The target is a beta-lactamase from Helicobacter pylori, or possibly one domain of it. The binding site lies across several helices and neighbouring loops, where aromatic and aliphatic side chains mix with polar and charged ones.

Target sequence: MAEPNPEELFNLGVKSSEAKDYIQAKKYFEKACGLNNGGGCFSLGILYTNKDFGEKNYKKALALMTKGCELNYALGCGFLGNLYTNDGPMVKKI

Starting design, a helical minibinder of 89 residues: MSGREELEEIRREAHREFLALMEKNNLPEEDQKAALAALQFLHDSYIRKDPEKMVDEFREQVKIIRGAIREVVRAHRREMRRRRASGLQ

Predicted starting complex, target first:
């Protein structure tokens, strides 16, 4: 069995998310982000914006979006720019 | 209209809007899928938590995602214009 590359892992995470299997999606996004796939980092950051991962999720989400942007994933950069322009509404909703 | 119905309406309209915007601007398919998956994930999470209380927060998250897409589109258009100009500039 061939080992999935980072982009395949990211796509498997998206497919899992489409099937609403967010635990499996998280595992795939973690692997993709760990292999420096910016889409995986962005998507993992989105999962951490939610309650199921505790109140520390904002800081983890921000770190993951930053990593995604540093890896040249455009949506990660766009998300960060929008948050700072709007005074980070996520920061105010702990 | 119930909070569940309102969240679904917001999700449906945002999905259509985001897809049209990203396809019109030829964004990579994987980026389009990631943005739409984020929208669906937030919707599902708010439905599970407390749909009656989460409508305004979901609207706000939709605005954030829309802004991110628009910034990606602007950057893409700027790069395409730069490429055309670089043959002369």
């Amino acid at each position: 069995m061939a080992e999935p590359n980072p982009e395949e892992l990211f796509n498997l995470g998206v497919k899992s998310s489409e099937a609403k299997d967010y635990i499996q999606a998280k595992k795939y996004f973690e692997k993709a982000c760990g292999l420096n796939n910016g889409g995986g980092c962005f998507s993992l950051g989105i999962l951490y914006t939610n309650k199921d991962f505790g109140e520390k999720n904002y800081k983890k989400a921000l770190a993951l979006m930053t990593k995604g942007c540093e890896l040249n994933y455009a949506l990660g950069c766009g998300f960060l720019g929008n948050l700072y322009t709007n005074d980070g509404p996520m920061v105010k909703k702990i | 209209m119930s909070g569940r119905e309102e969240l679904e309406e917001i999700r449906r309209e945002a999905h259509r809007e985001f897809l049209a915007l990203m396809e019109k601007n030829n964004l990579p398919e994987e980026d389009q899928k990631a943005a739409l998956a984020a929208l669906q994930f937030l919707h599902d999470s708010y439905i599970r938590k407390d749909p009656e209380k989460m409508v305004d927060e979901f609207r706000e998250q939709v605005k954030i995602i829309r802004g991110a897409i628009r910034e990606v589109v602007r950057a893409h258009r700027r790069e395409m214009r730069r490429r055309r100009a670089s043959g002369l500039q």

All structures and binding effects here are computed rather than measured, and they may be mistaken. Each candidate is compared with the baseline, the best design up to that point.

## Candidate 1

What is the expected binding outcome of D31V with K33F, relative to the starting design?

Binding is likely impaired, so neither change is kept. In the binder's second helix, D31 hydrogen-bonds to target Y73 and rests against it, while K33 only grazes target V14 and E18. Valine cannot make that hydrogen bond, which may be part of the cost. The candidate has no reliable modelled placement, however, and the two effects cannot be separated.

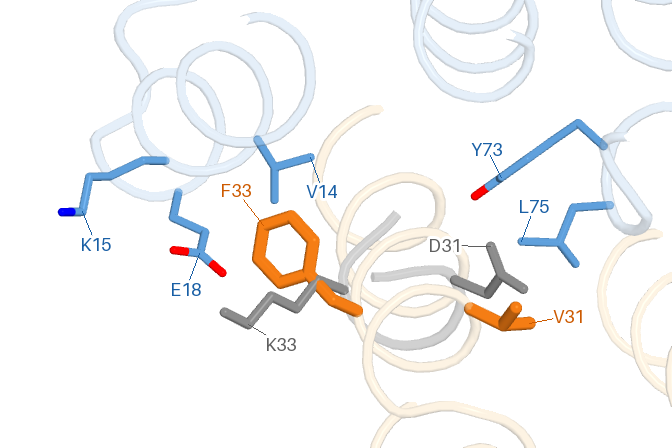
D31V and K33F are overlaid on the baseline pose near target V14, E18, Y73 and L75, with old side chains gray, new ones orange and target residues blue. Each close-up shows one of several predicted models, with close polar atoms joined by dashes; the discussion ignores those that don't recur across predictions.

## Candidate 2

What consequence does E57D have for binding?

Essentially none is predicted, and the baseline keeps E57. This third-helix residue makes only glancing contact with target K93. Aspartate carries the same charge on a shorter side chain, plausibly a small matter for so loose a contact, though the candidate's pose is uncertain.

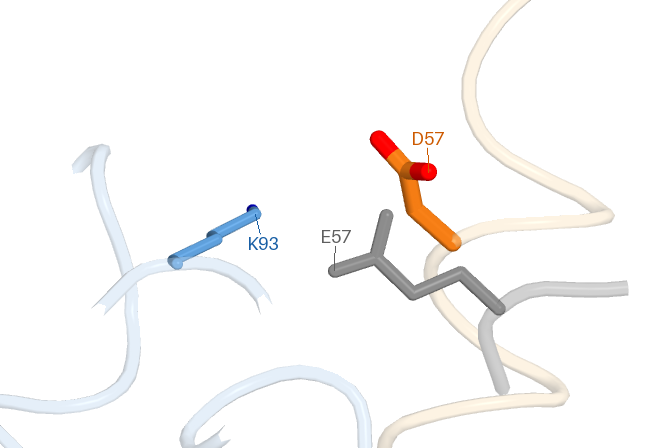
E57D is shown beside target K93.

## Candidate 3

Which direction does binding move with A35S and F41D?

It moves downward in the prediction, and the pair is dropped. Binder A35 just brushes target L75, whereas F41, on the same helix, nestles among target Y22, I46, L47 and N50. Putting a short, charged side chain into that largely hydrophobic patch is the likelier problem, but neither change is tested alone and no dependable pose emerges.

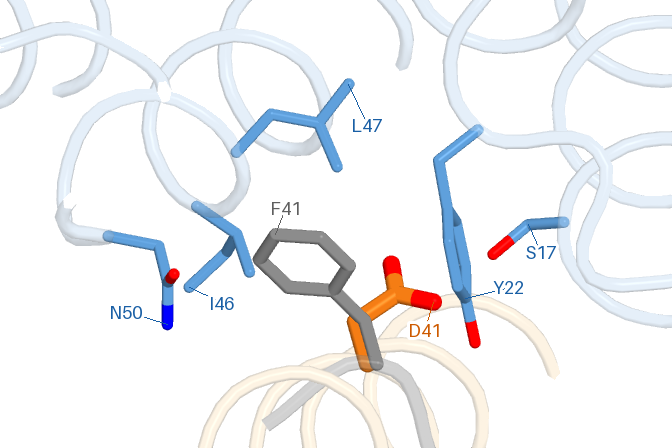
F41D is overlaid on the baseline pose among target Y22, I46, L47 and N50.

## Candidate 4

How would you characterise the effect of Y46A on binding?

It is highly favourable: predicted binding improves greatly, and this candidate becomes the baseline. Neither tyrosine nor alanine at this second-helix position holds a lasting contact with the target, so direct contacts do not explain the result. Elsewhere, binder E57 now meets target P89, and the backbone of binder G67 hydrogen-bonds to target N82. Removing the bulky ring may let the helices settle differently.

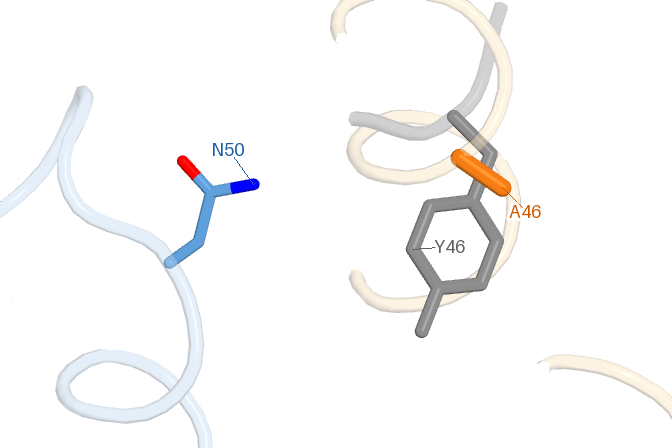
Y46A is shown near target N50.

## Candidate 5

What is the binding outcome of L42F with R48K?

Improved binding is predicted, and both second-helix changes are carried forward. Binder L42 lies against target I46, while phenylalanine also reaches target F79 and M90. Binder R48 skims target D52 and F53, while lysine sits against D52. In addition, binder Q40 gains hydrogen bonds to target Y22 and the S17 backbone. Fuller hydrophobic packing and a better-placed positive charge could each contribute.

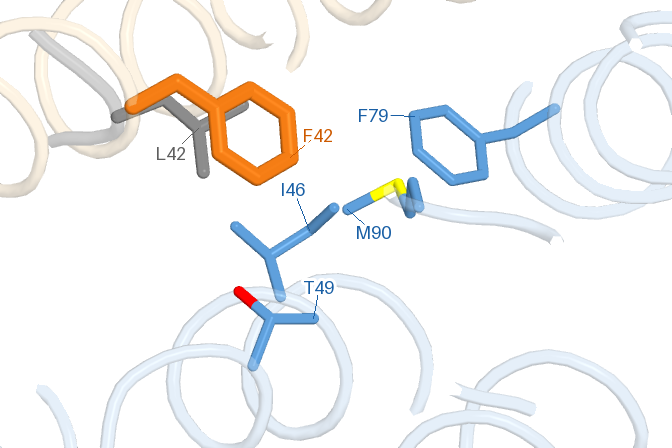
L42F is shown with target I46, T49, F79 and M90.

## Candidate 6

Relative to the baseline, what outcome is expected from Q40F with E57W?

Binding is likely much impaired, and the baseline stands. Binder Q40 touches target K20 and hydrogen-bonds to target Y22 and the S17 backbone. Binder E57 touches target P89 and forms a salt bridge with target K93. The aromatic replacements add bulk and cannot reproduce this polar chemistry. Either could be responsible, since the candidate cannot be placed with confidence.

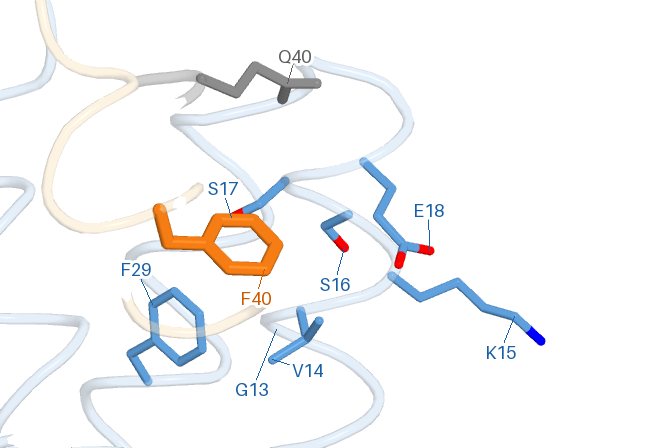
Q40F is overlaid on the baseline pose near target V14, S17, E18 and F29.

## Candidate 7

What does F42I do to binding?

Modelled binding becomes much weaker, so phenylalanine stays. Isoleucine keeps the contact with target I46 but loses target F79 and M90, and binder Q40 loses its hydrogen bonds to target S17 and Y22. Leucine had the same limited reach, which suggests that it takes a broad ring to span this hydrophobic surface.

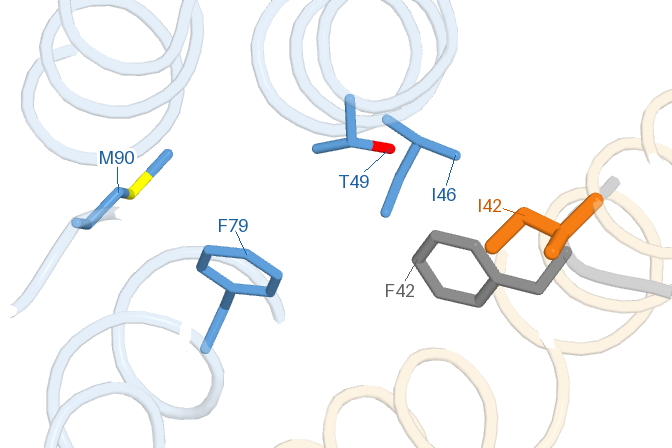
F42I is shown with target I46, T49, F79 and M90.

## Candidate 8

Which way does binding move with I65Y?

It is predicted to fall steeply, and the change is discarded. In the third helix, binder I65 hardly reaches target F79, whereas tyrosine presses against target F42 and F79. Meanwhile, binder K33 leaves target V14 and binder Q40 loses its hydrogen bonds. The larger residue may gain its local contacts by shifting the neighbouring helix.

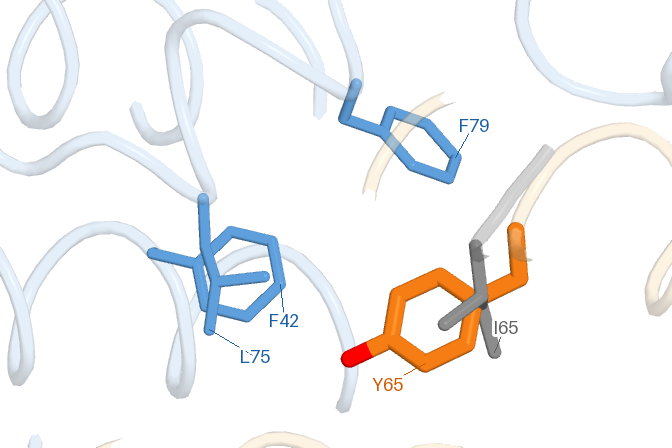
I65Y is shown with target F42, L75 and F79.

## Candidate 9

What kind of effect does S45L have on binding?

The predicted effect is strongly unfavourable, and serine is retained. From the second helix, binder S45 both touches target N50 and hydrogen-bonds to it. Leucine keeps the touch without the bond, and binder Q40 disengages from target K20 and Y22. New contacts earlier in the helix apparently do not compensate. A small hydroxyl seems to suit the asparagine's amide better than a hydrocarbon does.

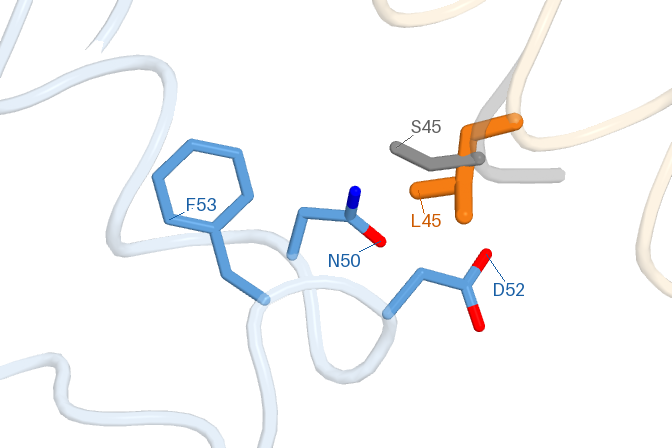
S45L is shown with target N50, D52 and F53.

## Candidate 10

How would you describe the binding outcome of F41M?

Severely impaired binding is predicted, so the baseline is unchanged. Like phenylalanine, methionine contacts target Y22, I46, L47 and F53, and it trades target N50 for F29. Binder Q40 loses target K20 and Y22, and binder I64 loses its packing against target N82. The local contacts alone do not explain so large a drop, although a flexible methionine may anchor the helix less firmly.

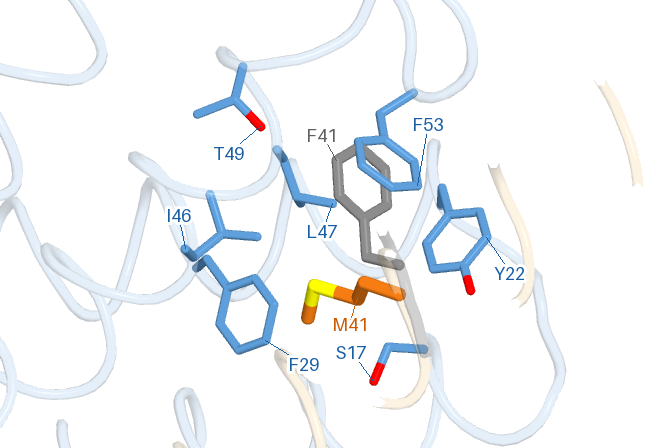
F41M is shown among target Y22, F29, I46, L47 and F53.

## Candidate 11

How is D31L with A38W expected to compare with the baseline?

It is likely to bind far less well, and both changes are set aside. Leucine cannot supply the hydrogen bond from binder D31 to target Y73. Binder A38 already meets target I46 with only a methyl group, so tryptophan probably lacks room. With paired changes and no trustworthy pose, that crowding remains an inference.

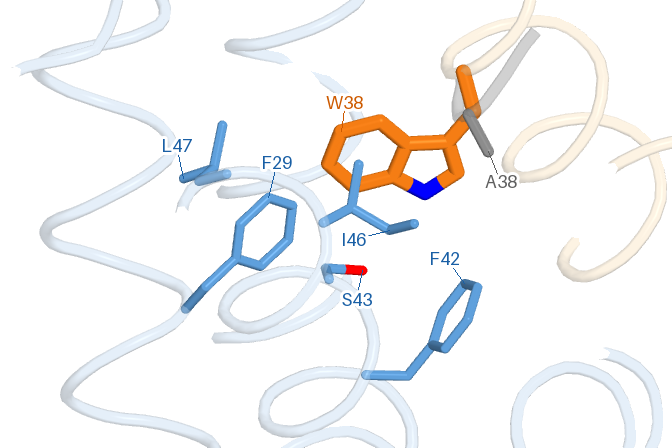
A38W is shown with target F29, F42, S43, I46 and L47.

## Candidate 12

What consequence does A34G have for binding?

Predicted binding becomes stronger, and G34 joins the baseline. Both alanine and glycine make only faint contact around target F10, Y73 and L75. Nearby, the binder's E30 backbone gains a hydrogen bond to target Y73, binder D31 switches its bond from Y73 to the target L75 backbone, and binder K33 meets target F10.

Losing the methyl group may let this part of the second helix sit closer. Binder Q40 lets go of target K20 and Y22 here too, so those contacts appear dispensable.

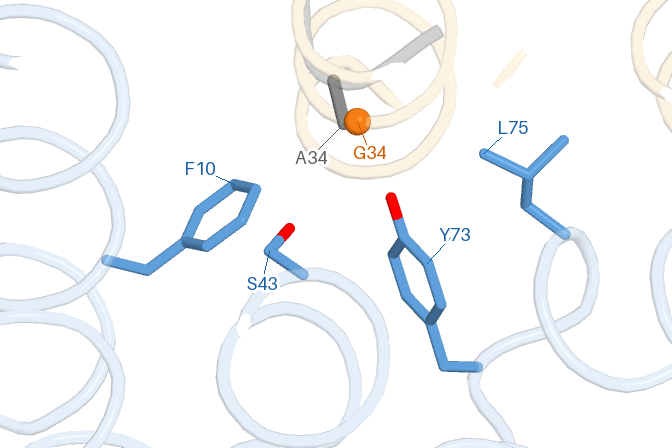
A34G is shown with target F10, S43, Y73 and L75.

## Candidate 13

In which direction does V72E move binding?

Predicted binding stays about flat, and valine remains. Binder V72, in the third helix, lies against target A74 and L75. Glutamate still touches A74 and hydrogen-bonds to the L75 backbone. The new polar interaction may roughly offset the lost hydrophobic packing.

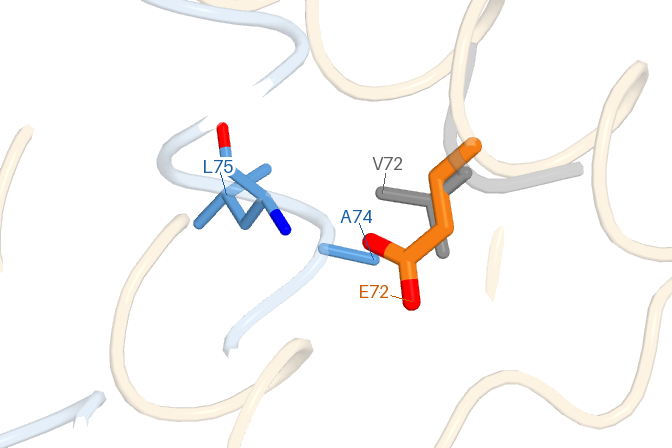
V72E is shown beside target A74 and L75.

## Candidate 14

How would you characterise the effect of S45H with V72Y?

It is very unfavourable: computed binding suffers heavily, and neither change is adopted. Histidine replaces the small serine that bonds to target N50, and tyrosine brings a large ring to the position facing target A74 and L75. The earlier S45L result makes binder position 45 a reasonable suspect, but the pose is unresolved and tyrosine could share the blame.

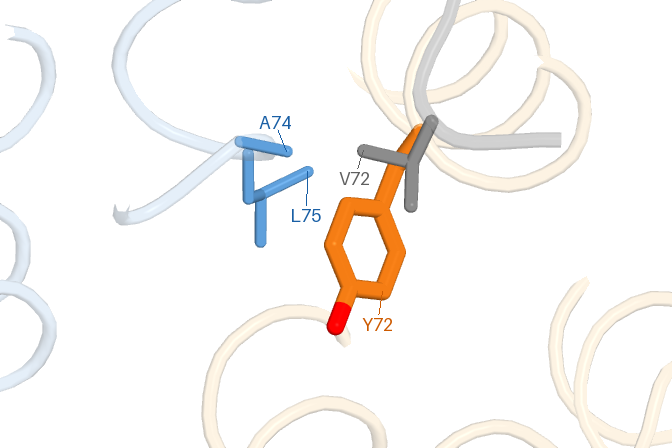
V72Y is shown beside target A74 and L75.

## Candidate 15

What binding outcome follows from G34F?

Greatly impaired binding is expected, so glycine stays. Binder G34 lightly contacts target F10, F42, Y73 and L75, a neighbourhood that might seem to welcome another ring. No convincing pose is found, but the ranking of glycine above alanine and far above phenylalanine suggests there is little space for a side chain.

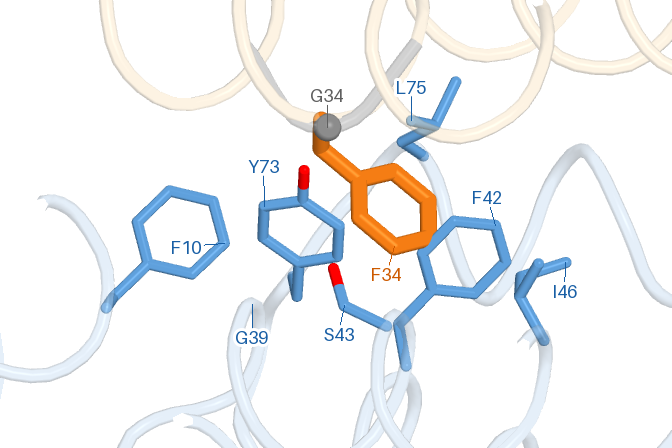
G34F is overlaid on the baseline pose among target F10, F42, Y73 and L75.

## Candidate 16

What outcome is expected for D44S relative to the baseline?

Binding is likely to be much poorer, and aspartate is kept. Binder D44, in the second helix, lies against target K20 and Y22, forming a salt bridge with the lysine and a hydrogen bond with the tyrosine. Serine preserves the Y22 interactions but loses K20, which points to the charge pair as the important feature.

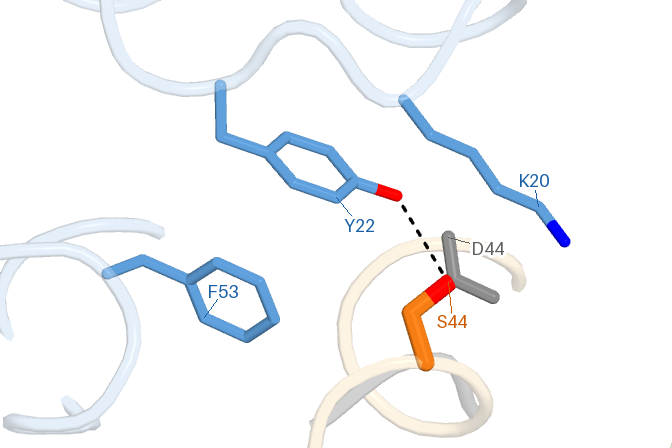
D44S is shown with target K20, Y22 and F53.

## Candidate 17

What do D31I and F41I together do to binding?

Binding becomes stronger in the prediction, and both enter the baseline. Binder I31 exchanges aspartate's hydrogen bond to the target L75 backbone for packing across target Y73, A74 and L75. Binder I41 gives up target N50 but holds target Y22, I46, L47 and F53.

Isoleucine is hydrophobic and less flexible than methionine, which may suit position 41. Still, the gain belongs to the pair. The earlier valine and leucine at position 31 also came with other changes, so they cannot settle which isoleucine helps.

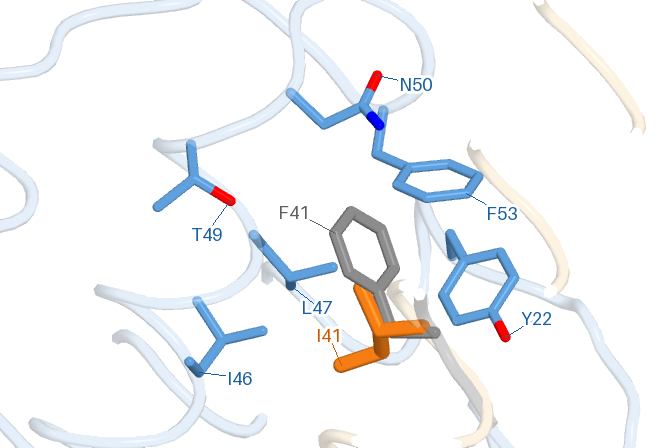
F41I is shown among target Y22, I46, L47, N50 and F53.

## Candidate 18

Which way does binding move with R16E and E71D?

It is predicted to stay roughly level, so the baseline is retained. Binder position 16, in the first helix, has no persistent target contact with either charge. In the third helix, D71 loses glutamate's contact with target G78 but keeps the hydrogen bond to target N82, which may be why the shorter side chain is tolerated.

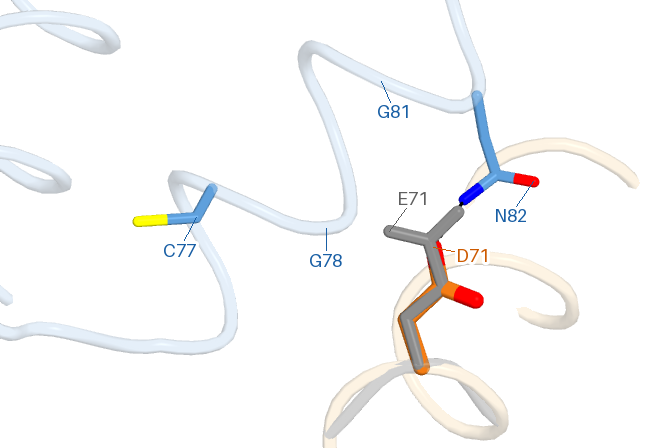
E71D is shown with target C77, G78, G81 and N82.

## Candidate 19

What effect does I31K with Q40H have on binding?

The modelled effect is sharply unfavourable, and the pair is rejected. Lysine gives up isoleucine's packing across target Y73, A74 and L75, leaving only a slight touch on Y73. Histidine keeps glutamine's bond to the target S17 backbone and adds contacts with target E18 and K20, while binder I41 loses target Y22. The lost hydrophobic cover at position 31 is a plausible cause, though histidine may contribute.

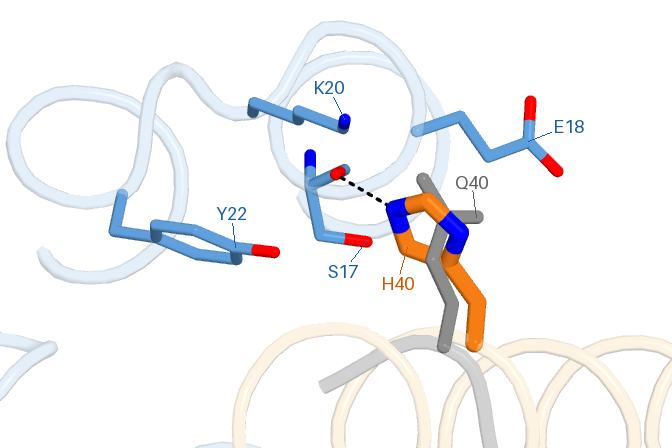
Q40H is shown with target S17, E18, K20 and Y22.

## What the predictions favour

The best design overall is candidate 17, which carries D31I, A34G, F41I, L42F, Y46A and R48K. It is predicted to bind far better than the start, and its interface is modelled with confidence.

Final sequence: MSGREELEEIRREAHREFLALMEKNNLPEEIQKGALAALQIFHDSAIKKDPEKMVDEFREQVKIIRGAIREVVRAHRREMRRRRASGLQ

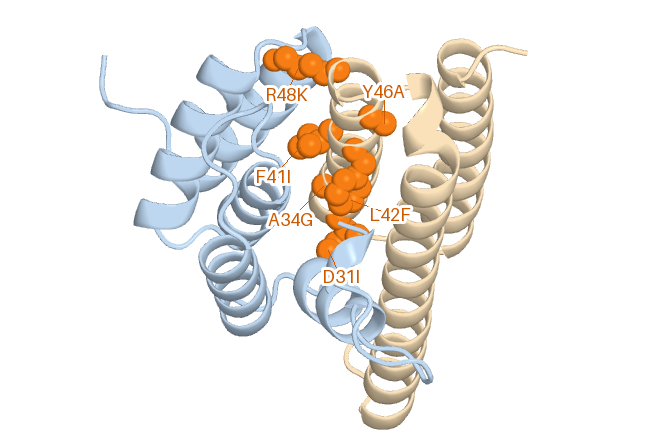
The whole final complex is shown with the target pale blue, the binder pale orange and side chains that differ from the start as orange spheres.

The predictions favour a second helix with well-fitted hydrophobic side chains. Binder I31 covers target Y73, A74 and L75, and binder I41 sits among target Y22, I46, L47 and F53, although these isoleucines are supported only as a pair. Binder position 42 prefers an aromatic ring that spans target I46 and F79. Small residues are favoured alongside them: glycine at 34, alanine at 46 and probably alanine at 38.

Polar partners complete this helix. Binder position 44 favours an acid facing target K20, and position 45 a small hydrogen-bonding side chain facing target N50. Binder Q40 and K48 bond to the target backbone at S17 and D52. On the third helix, binder I64 and A68 cover the surface around target F79, though neither is varied here, while positions 57, 71 and 72 tolerate the acidic replacements tried.

The predictions weigh against bulk at binder positions 34, 45 and 65, a smaller aliphatic residue at 42, methionine and probably charge at 41, and loss of the acid at 44. They favour side chains that fit the available space and leave the neighbouring helices well seated on the target.